Q: What surface does this nanobody cover on its target, an ankyrin repeat domain-containing protein from Actinomycetes?

The target sequence: MAEPDLSVLRERAANGDQTAIDILIELAGERGDMDELRGLAENGSSDAADQLIEVATELGDLGELRRLADGGNITAAEQLRELTEE

The starting nanobody: EVQLLESGGGEVQPGGSLRLSCAASGFTISGRLMSWYRQAPGKQREWVSTINNNDNTKYAESVKGRFTISRDNAKNTLYLQMSSLRAEDTAVYYCARRRLSRSGGRLRAYLVWGQGTLVTVKP

Predicted complex (target, then binder):
């Protein structure tokens, strides 16, 4: 039998299942899937926010970093400064 | 065991072209974030290009318009098409995949590298 589909995994994650959250973060992080990481971060996952910042930094996505920094994320603000520092 | 094997390097005249290949084994490259890096003699390894899960591509400013990253999922192979080569492109080129592991309760990303392939652009 195949693994649970992504919709079931996402439903479990939305209900706070940390195992499902970890699986989704690992998949999205190794894929560079910022959309998935953003959704998980918006639902309260600090691990997902950290991975979103790392992927955005690797891809040079200043817009994503600025959005996170504007929302109060200190790590994103630090990364944004490093990428734009003269 | 995960292996990344670069090939296609060689000597080329300025203005010339090469296509580098990175054959992956032990995992499937489809939908994964894959990158090319390079290291010139006496310099730190520097990022060249990345392709993500949606096949969106990014390039270092120094190679934009000259290099193209792509992959062939059926052959499980990543490519870097290089054109308009210049002396400053001389380097060992590496492909890399992004991995995550948990240490001390934190997820940490790290890169797994291939062996590299040498590109020399002659004067």
């Amino acid at each position: 039998m195949a693994e649970p589909d992504l919709s079931v995994l996402r439903e479990r994650a939305a209900n706070g299942d940390q195992t499902a959250i970890d699986i989704l973060i690992e998949l999205a992080g190794e894929r560079g899937d910022m959309d998935e990481l953003r959704g998980l971060a918006e639902n309260g996952s600090s691990d997902a926010a950290d991975q979103l910042i790392e992927v955005a930094t690797e891809l040079g996505d200043l817009g994503e970093l600025r959005r996170l920094a504007d929302g109060g994320n200190i790590t994103a603000a630090e990364q944004l400064r490093e990428l734009t520092e003269e | 065991e995960v292996q990344l094997l670069e090939s296609g390097g060689g000597e080329v005249q300025p203005g010339g072209s090469l296509r580098l290949s990175c054959a992956a084994s032990g995992f499937t490259i489809s939908g994964r974030l894959m990158s090319w890096y390079r290291q010139a003699p006496g310099k730190q390894r520097e990022w060249v290009s990345t392709i993500n899960n949606n096949d969106n591509t990014k390039y270092a400013e120094s190679v934009k318009g000259r290099f193209t990253i792509s992959r062939d999922n059926a052959k499980n192979t990543l490519y870097l098409q290089m054109s308009s080569l210049r002396a400053e492109d001389t380097a060992v080129y590496y492909c890399a995949r992004r991995r995550l592991s948990r240490s001390g309760g934190r997820l940490r990303a790290y890169l797994v590298w291939g062996q590299g392939t040498l590109v020399t652009v002659k004067p």

A: It covers a largely acidic patch of helices and a connecting loop. Target residues Asp22, Glu26, Glu30, Asp47, Glu54 and Glu58 supply negative charge, Ile25 and Leu59 offer nonpolar surface, and the loop contributes Gly32 and Asp33. Numbering runs sequentially along each chain, not by an antibody scheme. All the structures and binding effects discussed here are computed, not measured.

Q: What does L100N, in the binder's CDR3, do?

A: It is predicted to impair binding. Binder Leu100 rests against target Glu26, Gly29, Glu30 and Gln51, and its backbone hydrogen-bonds to Glu30. The variant cannot be placed reliably, but polar asparagine is plausibly a poor substitute for that packing. The starting design remains the parent, the best so far, on which each variant is built.

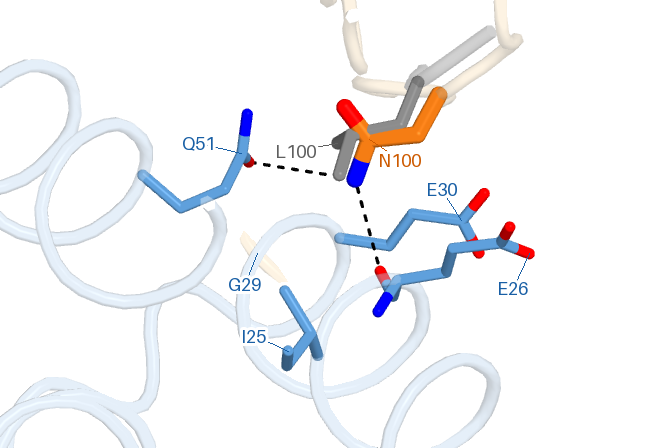
L100N beside target Glu26, Gly29, Glu30 and Gln51, with the old side chain gray, the new one orange and target residues blue. Dashes in these pictures mark polar contacts in a single prediction; a bond that most other predictions lack is treated as absent in the text.

Q: And L100F at the same position?

A: Predicted binding is weaker again, with no dependable model of the complex. Phenylalanine is nonpolar like leucine, so shape probably matters too: a rigid ring may fit less well against this helix.

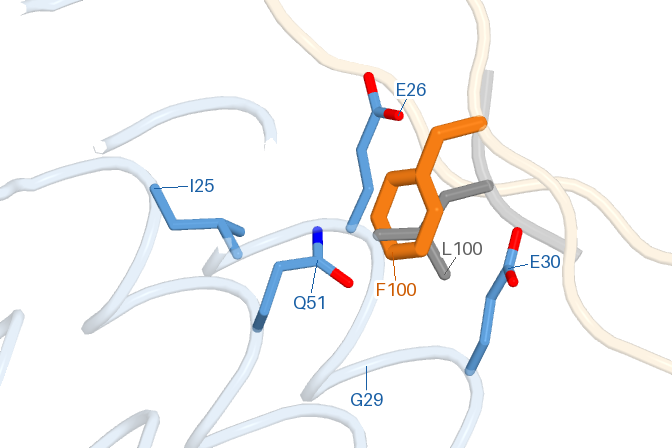
L100F with target Ile25, Glu26, Gly29, Glu30 and Gln51.

Q: What about S103P, further along CDR3?

A: Computed binding is essentially unchanged, so the parent stays. Neither serine nor proline keeps a steady contact with the target. Binder Arg102 gains a salt bridge to target Glu26, and binder Leu107 meets target Gln51, without a net benefit.

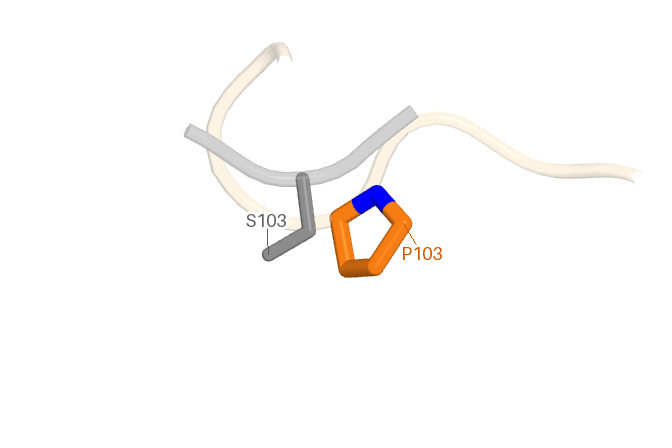
S103P, with no target residue near enough to draw.

Q: How does R102Y fare?

A: It comes out behind in the prediction. The parent's Arg102 forms salt bridges with target Asp22 and Asp47. Where tyrosine would sit is uncertain, but a neutral ring cannot replace that charge pairing, which likely explains the loss.

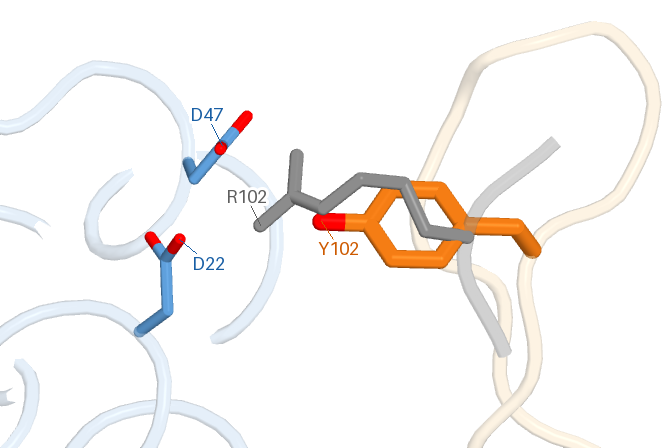
R102Y near target Asp22 and Asp47.

Q: What happens with L33Y, in CDR1?

A: It is predicted to improve binding. Binder Leu33 touches target Gly32 and shares a backbone-to-backbone hydrogen bond with Glu30. Tyrosine keeps both, adds packing against target Arg31 and Leu59, and hydrogen-bonds to Glu58. A ring with a polar tip seems to suit this mix of nonpolar and acidic neighbors. This variant becomes the parent.

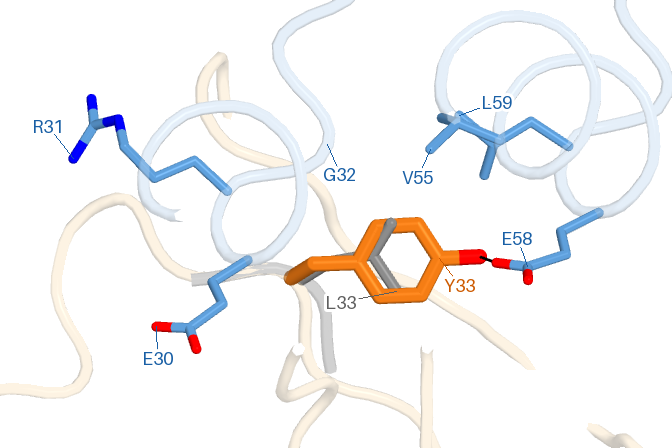
L33Y among target Glu30, Arg31, Gly32, Glu58 and Leu59.

Q: And R99H/R102N together?

A: Computed binding goes down. At binder position 99, a salt bridge to target Glu30 becomes a hydrogen bond, while Asn102 loses the bridges to target Asp22 and Asp47 and finds no lasting partner. Both mutations remove positive charge facing acidic residues, so either could be responsible.

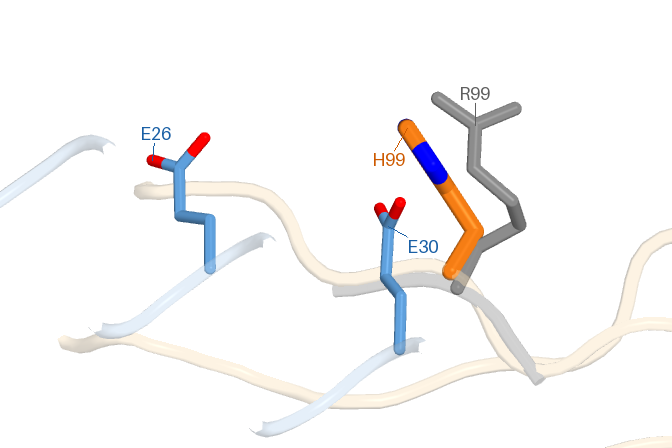
R99H beside target Glu26 and Glu30.

Q: What comes of R98W/L100N?

A: Predicted binding is much weaker. In the parent, Arg98 forms salt bridges with target Glu54 and Glu58 and hydrogen-bonds to Gln51 and the Gly29 backbone. The variant has no trustworthy placement, though tryptophan could hardly reproduce that network. L100N is already unfavorable alone in the starting design, so the share due to R98W is unclear.

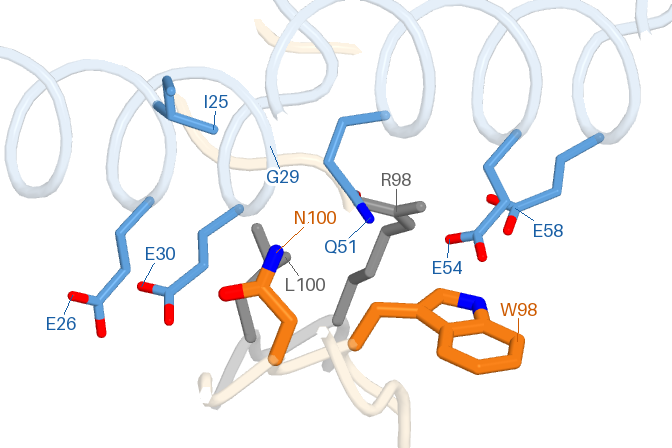
R98W/L100N laid onto the parent's pose, near target Gly29, Glu30, Gln51, Glu54 and Glu58.

Q: What does L100F do now that the binder carries Tyr33?

A: It is predicted to bind far worse than this parent. No reliable arrangement emerges to show what replaces leucine's packing against target Gly29, Glu30 and Gln51. Tyr33 apparently does not make the bulkier ring acceptable.

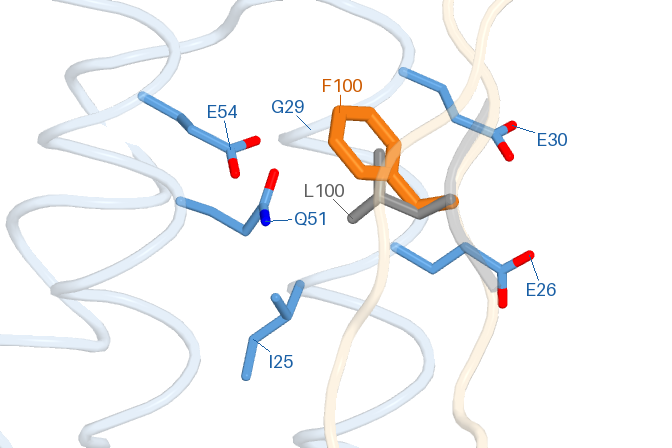
L100F overlaid on the parent's pose, with target Gly29, Glu30, Gln51 and Glu54.

Q: How about Y33L/L111D?

A: It falls far behind in the prediction, and its position on the target is unresolved. The reversion removes the tyrosine that reaches target Arg31, Glu58 and Leu59. Binder Leu111 has no steady target contact, but the starting design docks with Leu33, so Asp111 probably adds harm, perhaps by bringing negative charge toward an acidic target or unsettling CDR3.

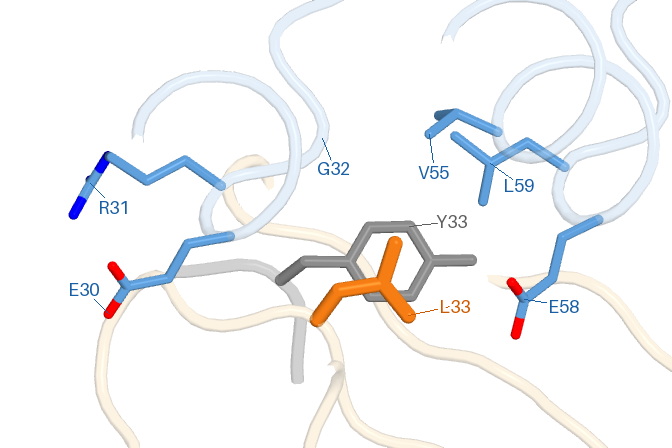
Y33L with target Glu30, Arg31, Gly32, Glu58 and Leu59.

Q: What does N52L do in CDR2?

A: Computed binding goes up. Binder Asn52 only grazes target Arg31, Gly32 and Leu59, whereas leucine settles against Leu59. The likely gain is the burial of two nonpolar side chains against each other. The parent now carries L33Y/N52L.

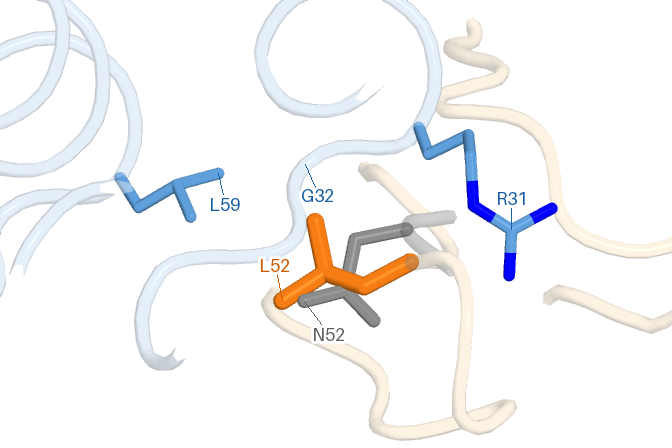
N52L next to target Arg31, Gly32 and Leu59.

Q: And L52T/A109S?

A: This pair is predicted to impair binding. Binder Thr52 still contacts target Leu59, and Ser109 hydrogen-bonds to target Glu54, which alanine only brushes. The smaller, more polar threonine may cover Leu59 less well, but the two effects are not separated.

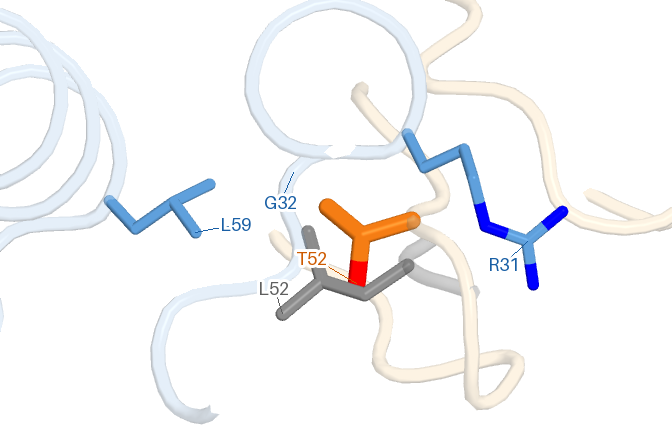
L52T facing target Arg31, Gly32 and Leu59.

Q: What is the result of N53Y/L111N?

A: It comes out ahead in the prediction, and both mutations join the parent. Binder Tyr53 keeps the backbone hydrogen bond with target Arg31 and the packing against Arg31 and Asp33, giving up a hydrogen bond to Asp33 while adding contact with Gly32. Binder position 111 still has no steady partner.

Elsewhere, binder Tyr33 reaches target Val55, and framework residues Tyr37 and Trp47 engage target Glu58 by a hydrogen bond and packing, respectively. Binder Arg32 loses its salt bridge to target Glu30, as does Arg98 to target Glu58. Broader coverage of the target loop may help, but neither mutation can take the credit alone.

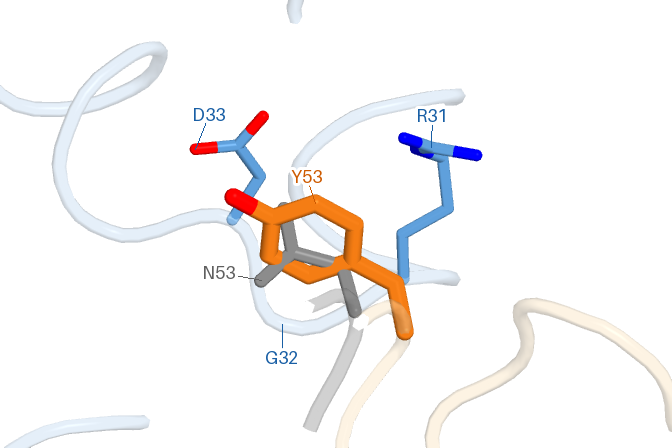
N53Y against target Arg31, Gly32 and Asp33.

Q: How does L52T/L100F compare with that parent?

A: Computed binding drops sharply. Binder Thr52 only skims target Leu59. Phe100 touches the same target residues as leucine, yet its backbone hydrogen bond to Glu30 is gone. Binder Arg98 also loses its bond to the target Gly29 backbone, and Tyr33 its contact with target Val55. Salt bridges return from binder Arg32 and Arg106 to target Glu30 and Asp50 without making up the difference. The ring may wedge CDR3 out of place, although both mutations could contribute.

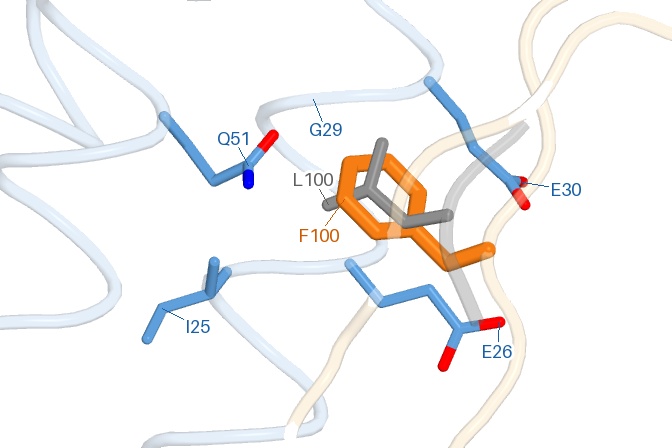
L100F amid target Ile25, Glu26, Gly29, Glu30 and Gln51.

Q: What about S35E/R99G?

A: It is predicted to bind much worse, and no convincing complex is found. Glycine removes the side chain that pairs binder Arg99 with target Glu30 and may loosen CDR3. Binder Ser35 lies at the edge of target Glu58, so glutamate there could be repelled. These remain inferences.

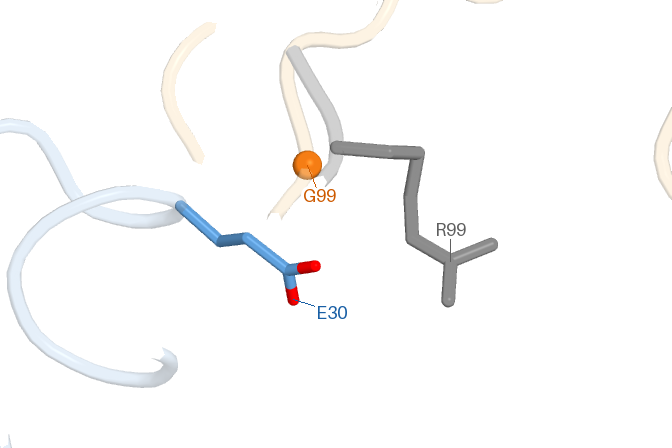
R99G superimposed on the parent's pose, beside target Glu30.

Q: What happens with the double reversion Y33L/Y53N?

A: Predicted binding is far weaker. Binder Leu33 still meets target Glu30, Arg31 and Gly32 but no longer reaches Val55, Glu58 or Leu59. Asn53 regains its hydrogen bond to target Asp33 and loses Gly32, while binder Trp47 parts from target Glu58. The backbone hydrogen bonds survive, which suggests that side-chain coverage makes the difference.

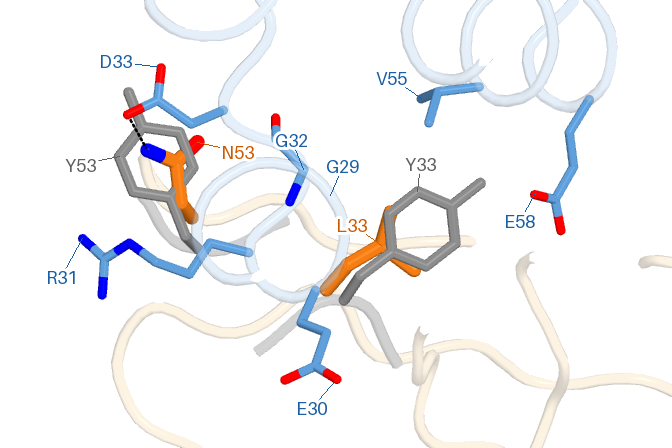
Y33L/Y53N with target Glu30, Arg31, Gly32, Asp33, Val55 and Glu58.

Q: And Y33W/K58W?

A: It comes out about level in the prediction, so the parent is kept. Binder Trp33 covers much the same surface as tyrosine, packing against target Glu58 instead of hydrogen-bonding to it. Binder Trp58 keeps lysine's contact with target Leu59 and adds Asp61. Binder Tyr53 gains a hydrogen bond to target Asp33, and Arg98 a salt bridge to target Glu58, but binder Tyr37 and Trp47 leave Glu58 and Arg102 loses target Asp47. These changes may simply cancel.

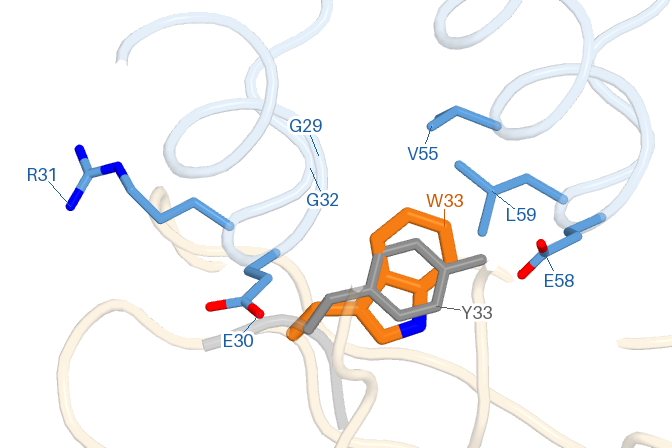
Y33W near target Glu30, Arg31, Gly32, Val55, Glu58 and Leu59.

Q: Which design is best overall?

A: The one carrying L33Y/N52L/N53Y/L111N. It is predicted to bind far better than the starting nanobody, and its interface is modelled with confidence.

Its sequence: EVQLLESGGGEVQPGGSLRLSCAASGFTISGRYMSWYRQAPGKQREWVSTILYNDNTKYAESVKGRFTISRDNAKNTLYLQMSSLRAEDTAVYYCARRRLSRSGGRLRAYNVWGQGTLVTVKP

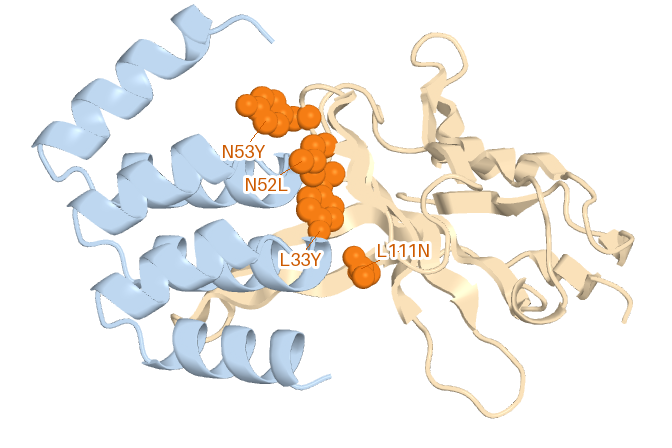
The final complex, with the target pale blue, the binder pale orange and side chains that differ from the start as orange spheres.

Q: What does this target want from a binder?

A: The predictions favor a positively charged CDR3 over the acidic helices: binder Arg98 at target Gly29, Gln51 and Glu54, Arg99 at target Glu30, and Arg102 at target Asp22 and Asp47. Of these, only Arg102 is changed in isolation. At binder position 100, over target Gly29 and Glu30, they favor leucine above both asparagine and phenylalanine.

They also favor broad packing around the target loop and Leu59. That means a large aromatic at binder position 33, leucine at 52 and probably tyrosine at 53, whose gain comes together with Asn111. Binder Tyr37, Trp47, Thr50 and Lys58 complete the patch over target Glu58 and Leu59.

The changes to avoid are removing those CDR3 arginines, making position 100 polar or bulkier, and shrinking the side chains at 33 and 52. New acidic residues also look risky, though they appear only in paired mutations. An extra hydrogen bond or salt bridge does not guarantee stronger predicted binding, especially when packing is lost with it.